# Side-chain changes in a minibinder against TFB5

The target is general transcription and DNA repair factor IIH subunit TFB5 from Arabidopsis thaliana.

Target sequence: MVNAIKGVFVSCDIPMTQFIVNMNNSMPPSQKFIIHVLDSTHLFVQPHVEQMIRSAISDFRDQNSYEKPTS

Starting binder: SNSNLSDEEKMETIDTIVENAESFAKQVGDDFKPKKDVKLEDVLDKMAEKLGLSEEQKKKAEKKLKDLMKKYGIKKKQIINFIAALIAAQ

Predicted starting complex, target first:
């Protein structure tokens, strides 16, 4: 009931926000890290996951990237 | 619905809310659209209800939030919406 939790405000695009939300939903309750989903591009998350989120964003881009034409 | 907090814990919670709101205000851009009908008085009433604040504690919370909104004036409505969302989630 009481909001005593410090958090980190995260702003990213819609696909990345959905990726982060899906990752949170796959976590067991004790490991959920999203404090609040503010809207489709804005999240409030626990501070300890900031680095994990950055790593997951990098992995998401690697798995879903289209190769840039080099010609 | 937690009414067992000490006065110290209640004030720490208010300070955390203000700190989170300032962090939000420093980072938020125009793409975060506030809801039209959320007013500071409504947020303060809900905060006081959920934390079991005395009248004195509610006035201290109001002063802290008003000072924050003065500092980030053009983001006032965004800040109010952010705080309302955090209180509702609890």
């Amino acid at each position: 009931m009481v909001n005593a939790i410090k958090g980190v405000f995260v702003s990213c695009d819609i696909p990345m926000t959905q990726f982060i939300v899906n990752m949170n939903n796959s976590m067991p309750p004790s490991q959920k890290f999203i404090i609040h989903v503010l809207d489709s591009t804005h999240l409030f998350v626990q501070p300890h996951v900031e680095q994990m989120i950055r790593s997951a964003i990098s992995d998401f881009r690697d798995q879903n990237s289209y190769e840039k034409p080099t010609s | 619905s937690n009414s067992n907090l000490s006065d110290e814990e209640k004030m720490e919670t208010i300070d955390t809310i203000v700190e989170n709101a300032e962090s939000f205000a420093k980072q938020v851009g125009d793409d975060f659209k506030p809801k039209k009908d959320v007013k500071l008085e409504d947020v303060l009433d809900k905060m006081a209800e959920k934390l079991g604040l005395s009248e004195e504690q509610k006035k201290k919370a109001e002063k802290k939030l008003k000072d924050l909104m003065k500092k980030y004036g053009i983001k006032k409505k965004q800040i109010i919406n952010f705080i309302a969302a955090l209180i509702a989630a609890q």

All structures and outcomes here come from computational predictions of the interface, not from measurement.

## 1. S3E, V28G and V38I

One would expect the candidate carrying S3E, V28G and V38I to bind more weakly than the starting design, which remains the running best. Of these binder loop residues, only V28 has a steady partner beforehand, target F9. Glycine removes the side chain lying against that ring, but the new complex is too uncertain to show which swap is responsible.

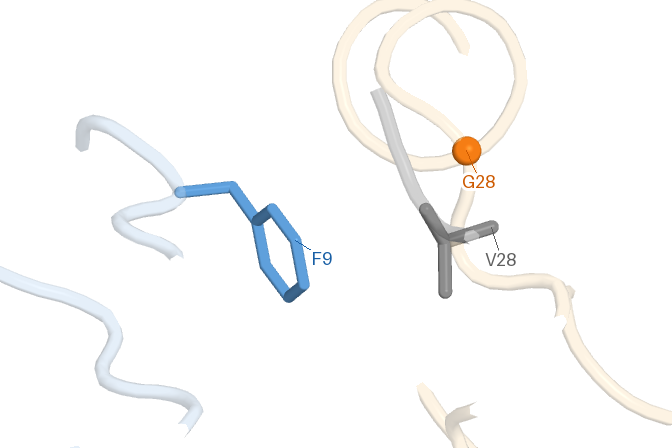
Binder swap V28G beside target F9, with the old side chain gray, the new one orange and target residues blue. In every panel, a dashed line is a polar contact in that particular model; the text counts only contacts that most of the models share.

## 2. Q27N, V28I, G73P and Q78D

With Q27N, V28I, G73P and Q78D in place, the binder is predicted to underperform the running best. Binder Q27, in helix 1, and V28 both rest on target F9, while the other positions lack lasting contacts. Shortening one side chain and enlarging its neighbour may disturb the fit around F9, though no reliable placement emerges to confirm this.

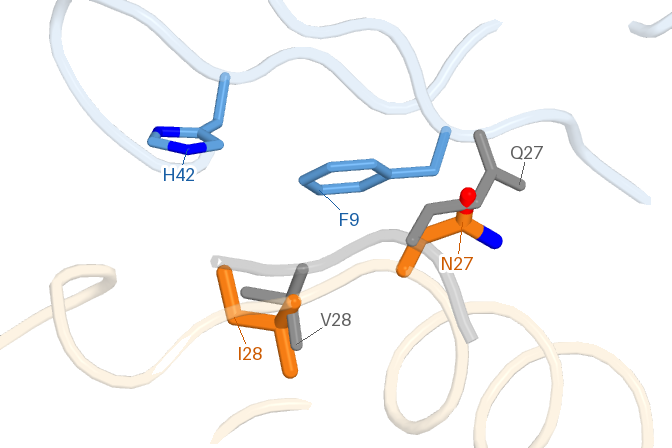
Binder swaps Q27N and V28I with target F9 and H42.

## 3. S3E, T13N, Q27G and K60D

What S3E, T13N, Q27G and K60D produce is tighter predicted binding, and this candidate becomes the running best. In helix 1, binder T13 only grazes target V2, N3 and A4, whereas N13 settles against N3 and A4 and hydrogen-bonds to the A4 backbone. Asparagine's longer reach plausibly helps, although the swap is not tested alone. Binder G27 gives up most of the contact with target F9, and E3 and D60 have no steady partners.

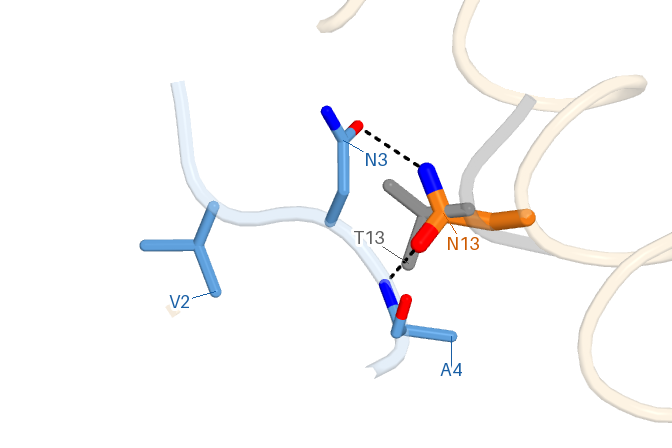
Binder swap T13N with target V2, N3 and A4.

## 4. N13T, T16I, N20V and V28K

The model says N13T, T16I, N20V and V28K greatly weaken the interface. In the running best, binder N13 and N20 hydrogen-bond to the target backbone, the first at A4 and the second at I5 and G7. Binder T16 lies against target A4 and K6, and binder V28 against target F9. A valine side chain cannot replace the bonds from N20, a likely cost, but the candidate's own contacts are unresolved.

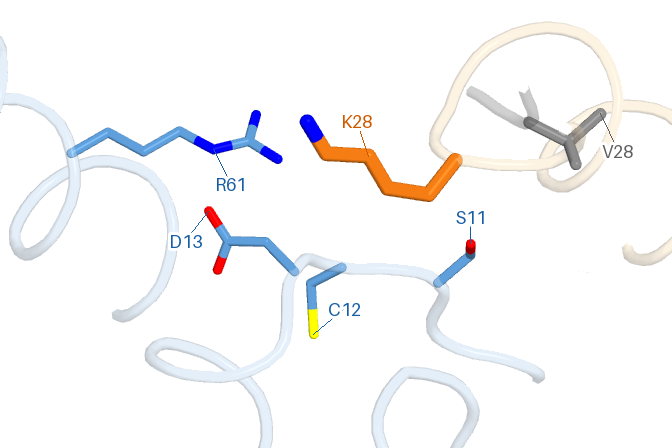
Binder swap V28K with target S11, C12, D13 and R61, the old binder overlaid on the new pose.

## 5. F82W and L86I

One would expect the F82W and L86I variant to bind far more weakly than the running best. These helix 4 residues cover a largely hydrophobic patch: binder F82 meets target L38 and F44, and binder L86 meets target H36 and F44. Both replacements are hydrophobic, yet the binder loses any dependable placement, suggesting that shape matters at one or both positions.

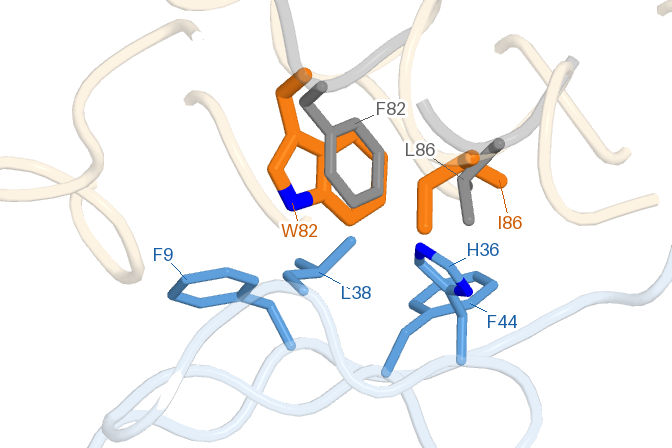
Binder swaps F82W and L86I with target F9, H36, L38 and F44.

## 6. V28G and I80A

With V28G and I80A in place, the binder is predicted to outbind the running best, and both swaps are kept. Binder G28 trades valine's packing against target F9 for glancing contact with F9, S11 and H42. Nearby, binder F32 gains target L38 and D39, although binder D31 loses its hydrogen bond to target H42. Position 80, in helix 4, has no steady partner either way.

Glycine may let the loop settle differently. However, V28G also appears in the weaker first candidate, so the accompanying residues matter, and I80A may contribute.

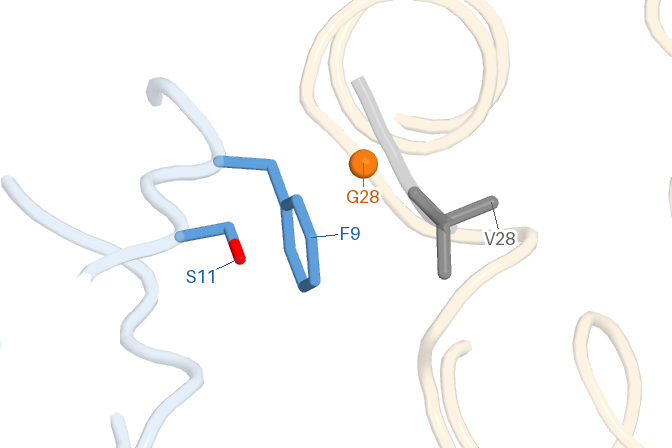
Binder swap V28G with target F9 and S11.

## 7. L86V, A89L and Q90I

What L86V, A89L and Q90I produce is essentially unaltered predicted binding, so the running best stands. At the binder's C-terminal end, V86 still reaches target F44, position 89 shifts from target H36 to I5, and position 90 from target I5 to V2 and A4. New hydrogen bonds appear elsewhere, while binder F82 loses target L38. These gains and losses may cancel.

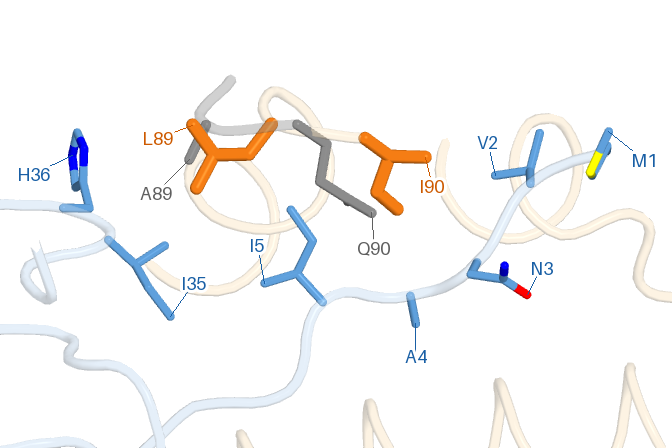
Binder swaps Q90I and A89L with target M1 through I5, I35 and H36.

## 8. N20Y, S23F, F24V and Q90I

According to the model, N20Y, S23F, F24V and Q90I weaken the interface severely, leaving no trustworthy arrangement. Beforehand, binder N20 and S23 hydrogen-bond to the target backbone at I5, G7 and F9, while binder F24 and Q90 contact target F9 and I5, respectively. Bulky rings in place of small polar groups probably break these bonds and crowd helix 1 away from the target strand.

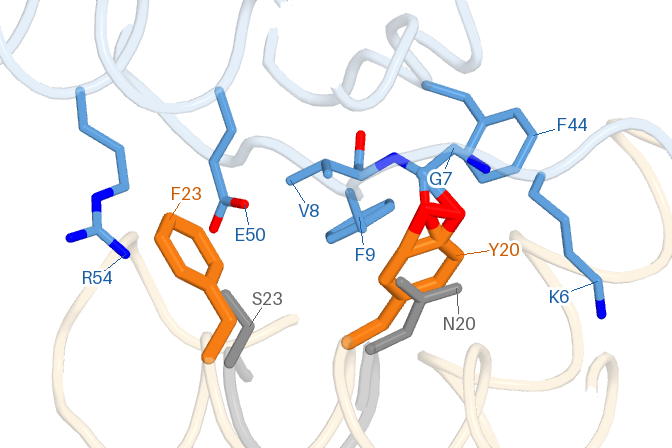
Binder swaps N20Y and S23F with target K6 through F9, F44, E50 and R54, the old binder overlaid on the new pose.

## 9. E19W and A89L

One would expect E19W and A89L to give weaker binding than the running best. In helix 1, binder E19 only brushes target K6, whereas W19 lies against it and hydrogen-bonds to the target G7 backbone. Binder L89 retains target H36. Elsewhere, contacts both form and break, with binder N13 losing target N3 and binder F82 losing target L38. Those losses, or removing a negative charge near lysine, may outweigh the gains.

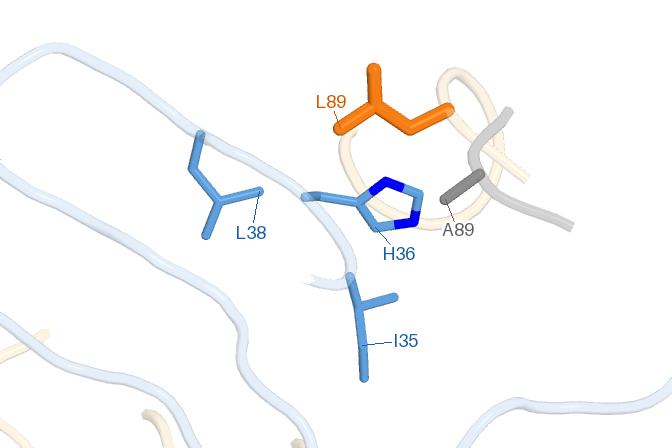
Binder swap A89L with target I35, H36 and L38.

## 10. A61L and I83L

With A61L and I83L in place, the modelled binder roughly matches the running best and does not replace it. Neither position, in helices 3 and 4 respectively, engages the target steadily before or after. Contacts shift elsewhere, including a new backbone hydrogen bond between binder K50 and target V2, without evident benefit.

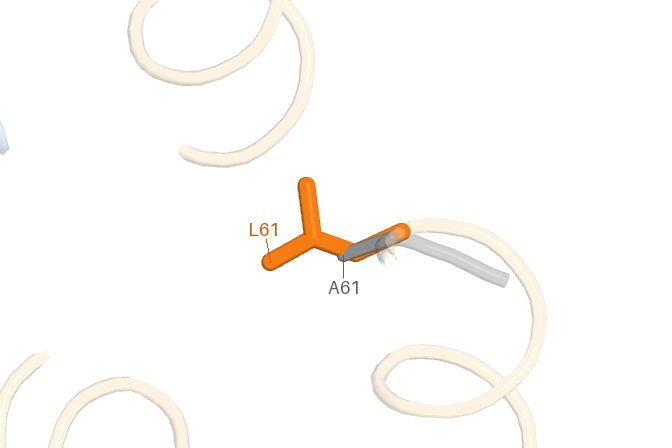
Binder swap A61L, with no target residue near enough to draw.

## 11. F24L and L40F

What F24L and L40F produce is weaker predicted binding than the running best. Binder L24 still meets target F9, but an aromatic pairing is gone, and leucine may cover the ring less well. Position 40, in helix 2, makes no lasting target contact, although its added bulk could alter the binder's own packing.

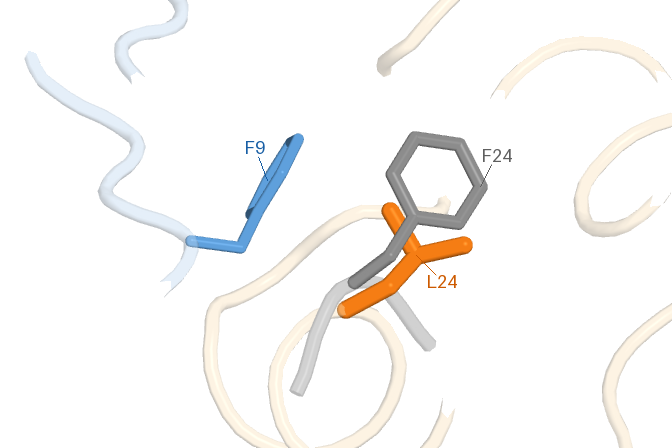
Binder swap F24L with target F9.

## 12. G28K, D31I and G73P

The model says G28K, D31I and G73P sharply weaken the interface. In the running best, binder loop residues G28 and D31 both skim target H42, while G73 has no steady partner. Lysine and isoleucine may fit this edge poorly, and proline may strain its own loop. Without a well-defined complex, these remain conjectures.

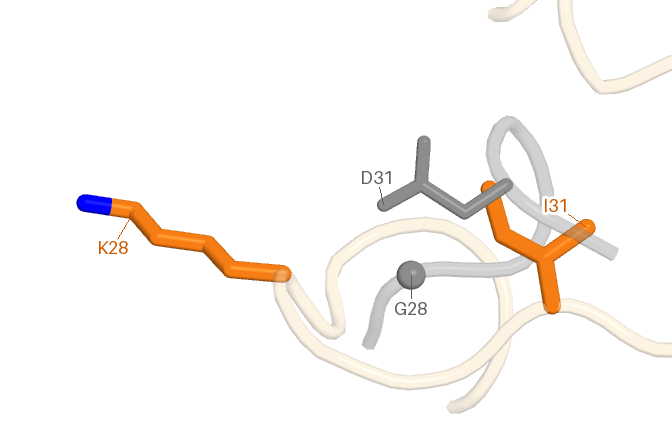
Binder swaps G28K and D31I, the old binder overlaid on the new pose, with no target residue near enough to draw.

## 13. N13T, T16N and V38E

One would expect the N13T, T16N and V38E candidate to bind much more weakly than the running best. Binder position 13 exchanges its packing and its bonds to the backbone of target V2 and A4 for a hydrogen bond to target N3. Binder N16 keeps target A4 and K6 and adds a bond to the A4 backbone. The result fits a preference for asparagine at 13, though N16, or the new loop charge at 38, which has no target partner, could also be costly.

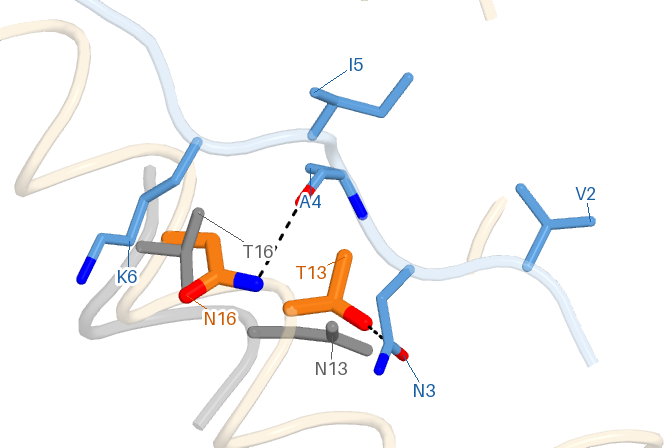
Binder swaps T16N and N13T with target V2 through K6.

## 14. M11Q, D30K and I83L

With M11Q, D30K and I83L in place, the binder is predicted to outbind the running best and replaces it. The swaps sit in helix 1, a loop and helix 4, respectively. None of these positions holds a steady target contact before or after, so the contacts do not explain the gain.

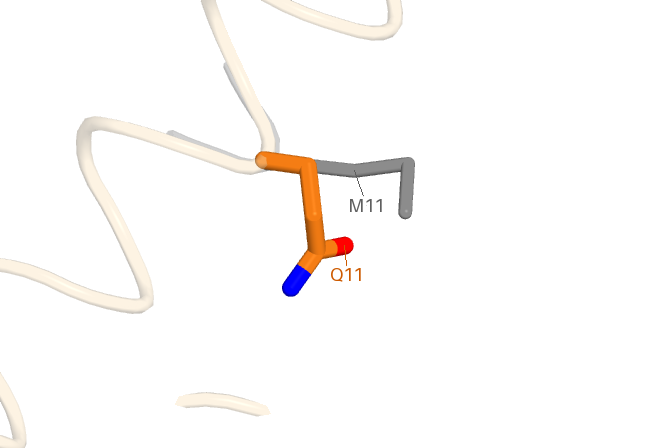
Binder swap M11Q, with no target residue near enough to draw.

## 15. N20V, F24L and G28T

What N20V, F24L and G28T produce is far weaker predicted binding, and the running best stands. The binder loses the amide that bonds to the backbone of target I5 and G7, the ring that meets target F9, and a flexible loop glycine. Its placement becomes uncertain, as in every candidate that replaces N20. This suggests an anchoring role, although N20 is never changed alone.

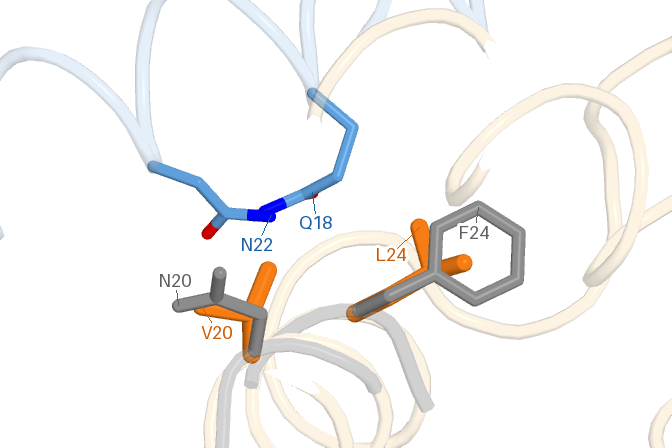
Binder swaps N20V and F24L with target Q18 and N22, the old binder overlaid on the new pose.

## The final design and what the predictions favor

Candidate 14 is the overall best, carrying S3E, M11Q, T13N, Q27G, V28G, D30K, K60D, I80A and I83L. Its predicted binding is far better than that of the starting design, with moderate confidence in the modelled interface.

Final binder: SNENLSDEEKQENIDTIVENAESFAKGGGKDFKPKKDVKLEDVLDKMAEKLGLSEEQKKDAEKKLKDLMKKYGIKKKQIANFLAALIAAQ

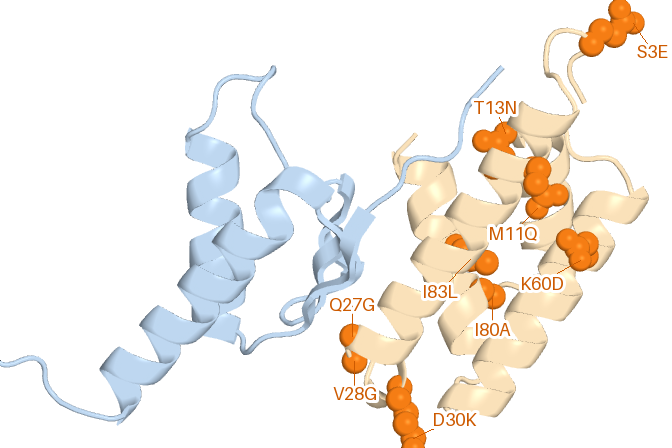
The final complex, with the target pale blue, the binder pale orange and side chains that differ from the start as orange spheres.

The predictions favor small polar side chains along helix 1 that hydrogen-bond to the target backbone: binder N13 to target A4, binder N20 to target I5 and G7, and binder S23 to target F9. Alongside them, binder T16 rests against target A4 and K6, and the acidic binder E19 forms a salt bridge with that lysine.

They also favor well-fitted hydrophobic groups over the target's strands. Binder phenylalanines 24, 32 and 82 together cover target F9, L38, H42 and F44. Binder L86 adds to the packing against F44, and valine appears tolerable there in one combination.

The changes to avoid, all judged from combined swaps, are replacing the binder's backbone-bonding residues with hydrophobic ones, removing the ring at 24, pairing F82W with L86I, and placing lysine or threonine at 28. A larger side chain with extra contacts does not necessarily improve predicted binding.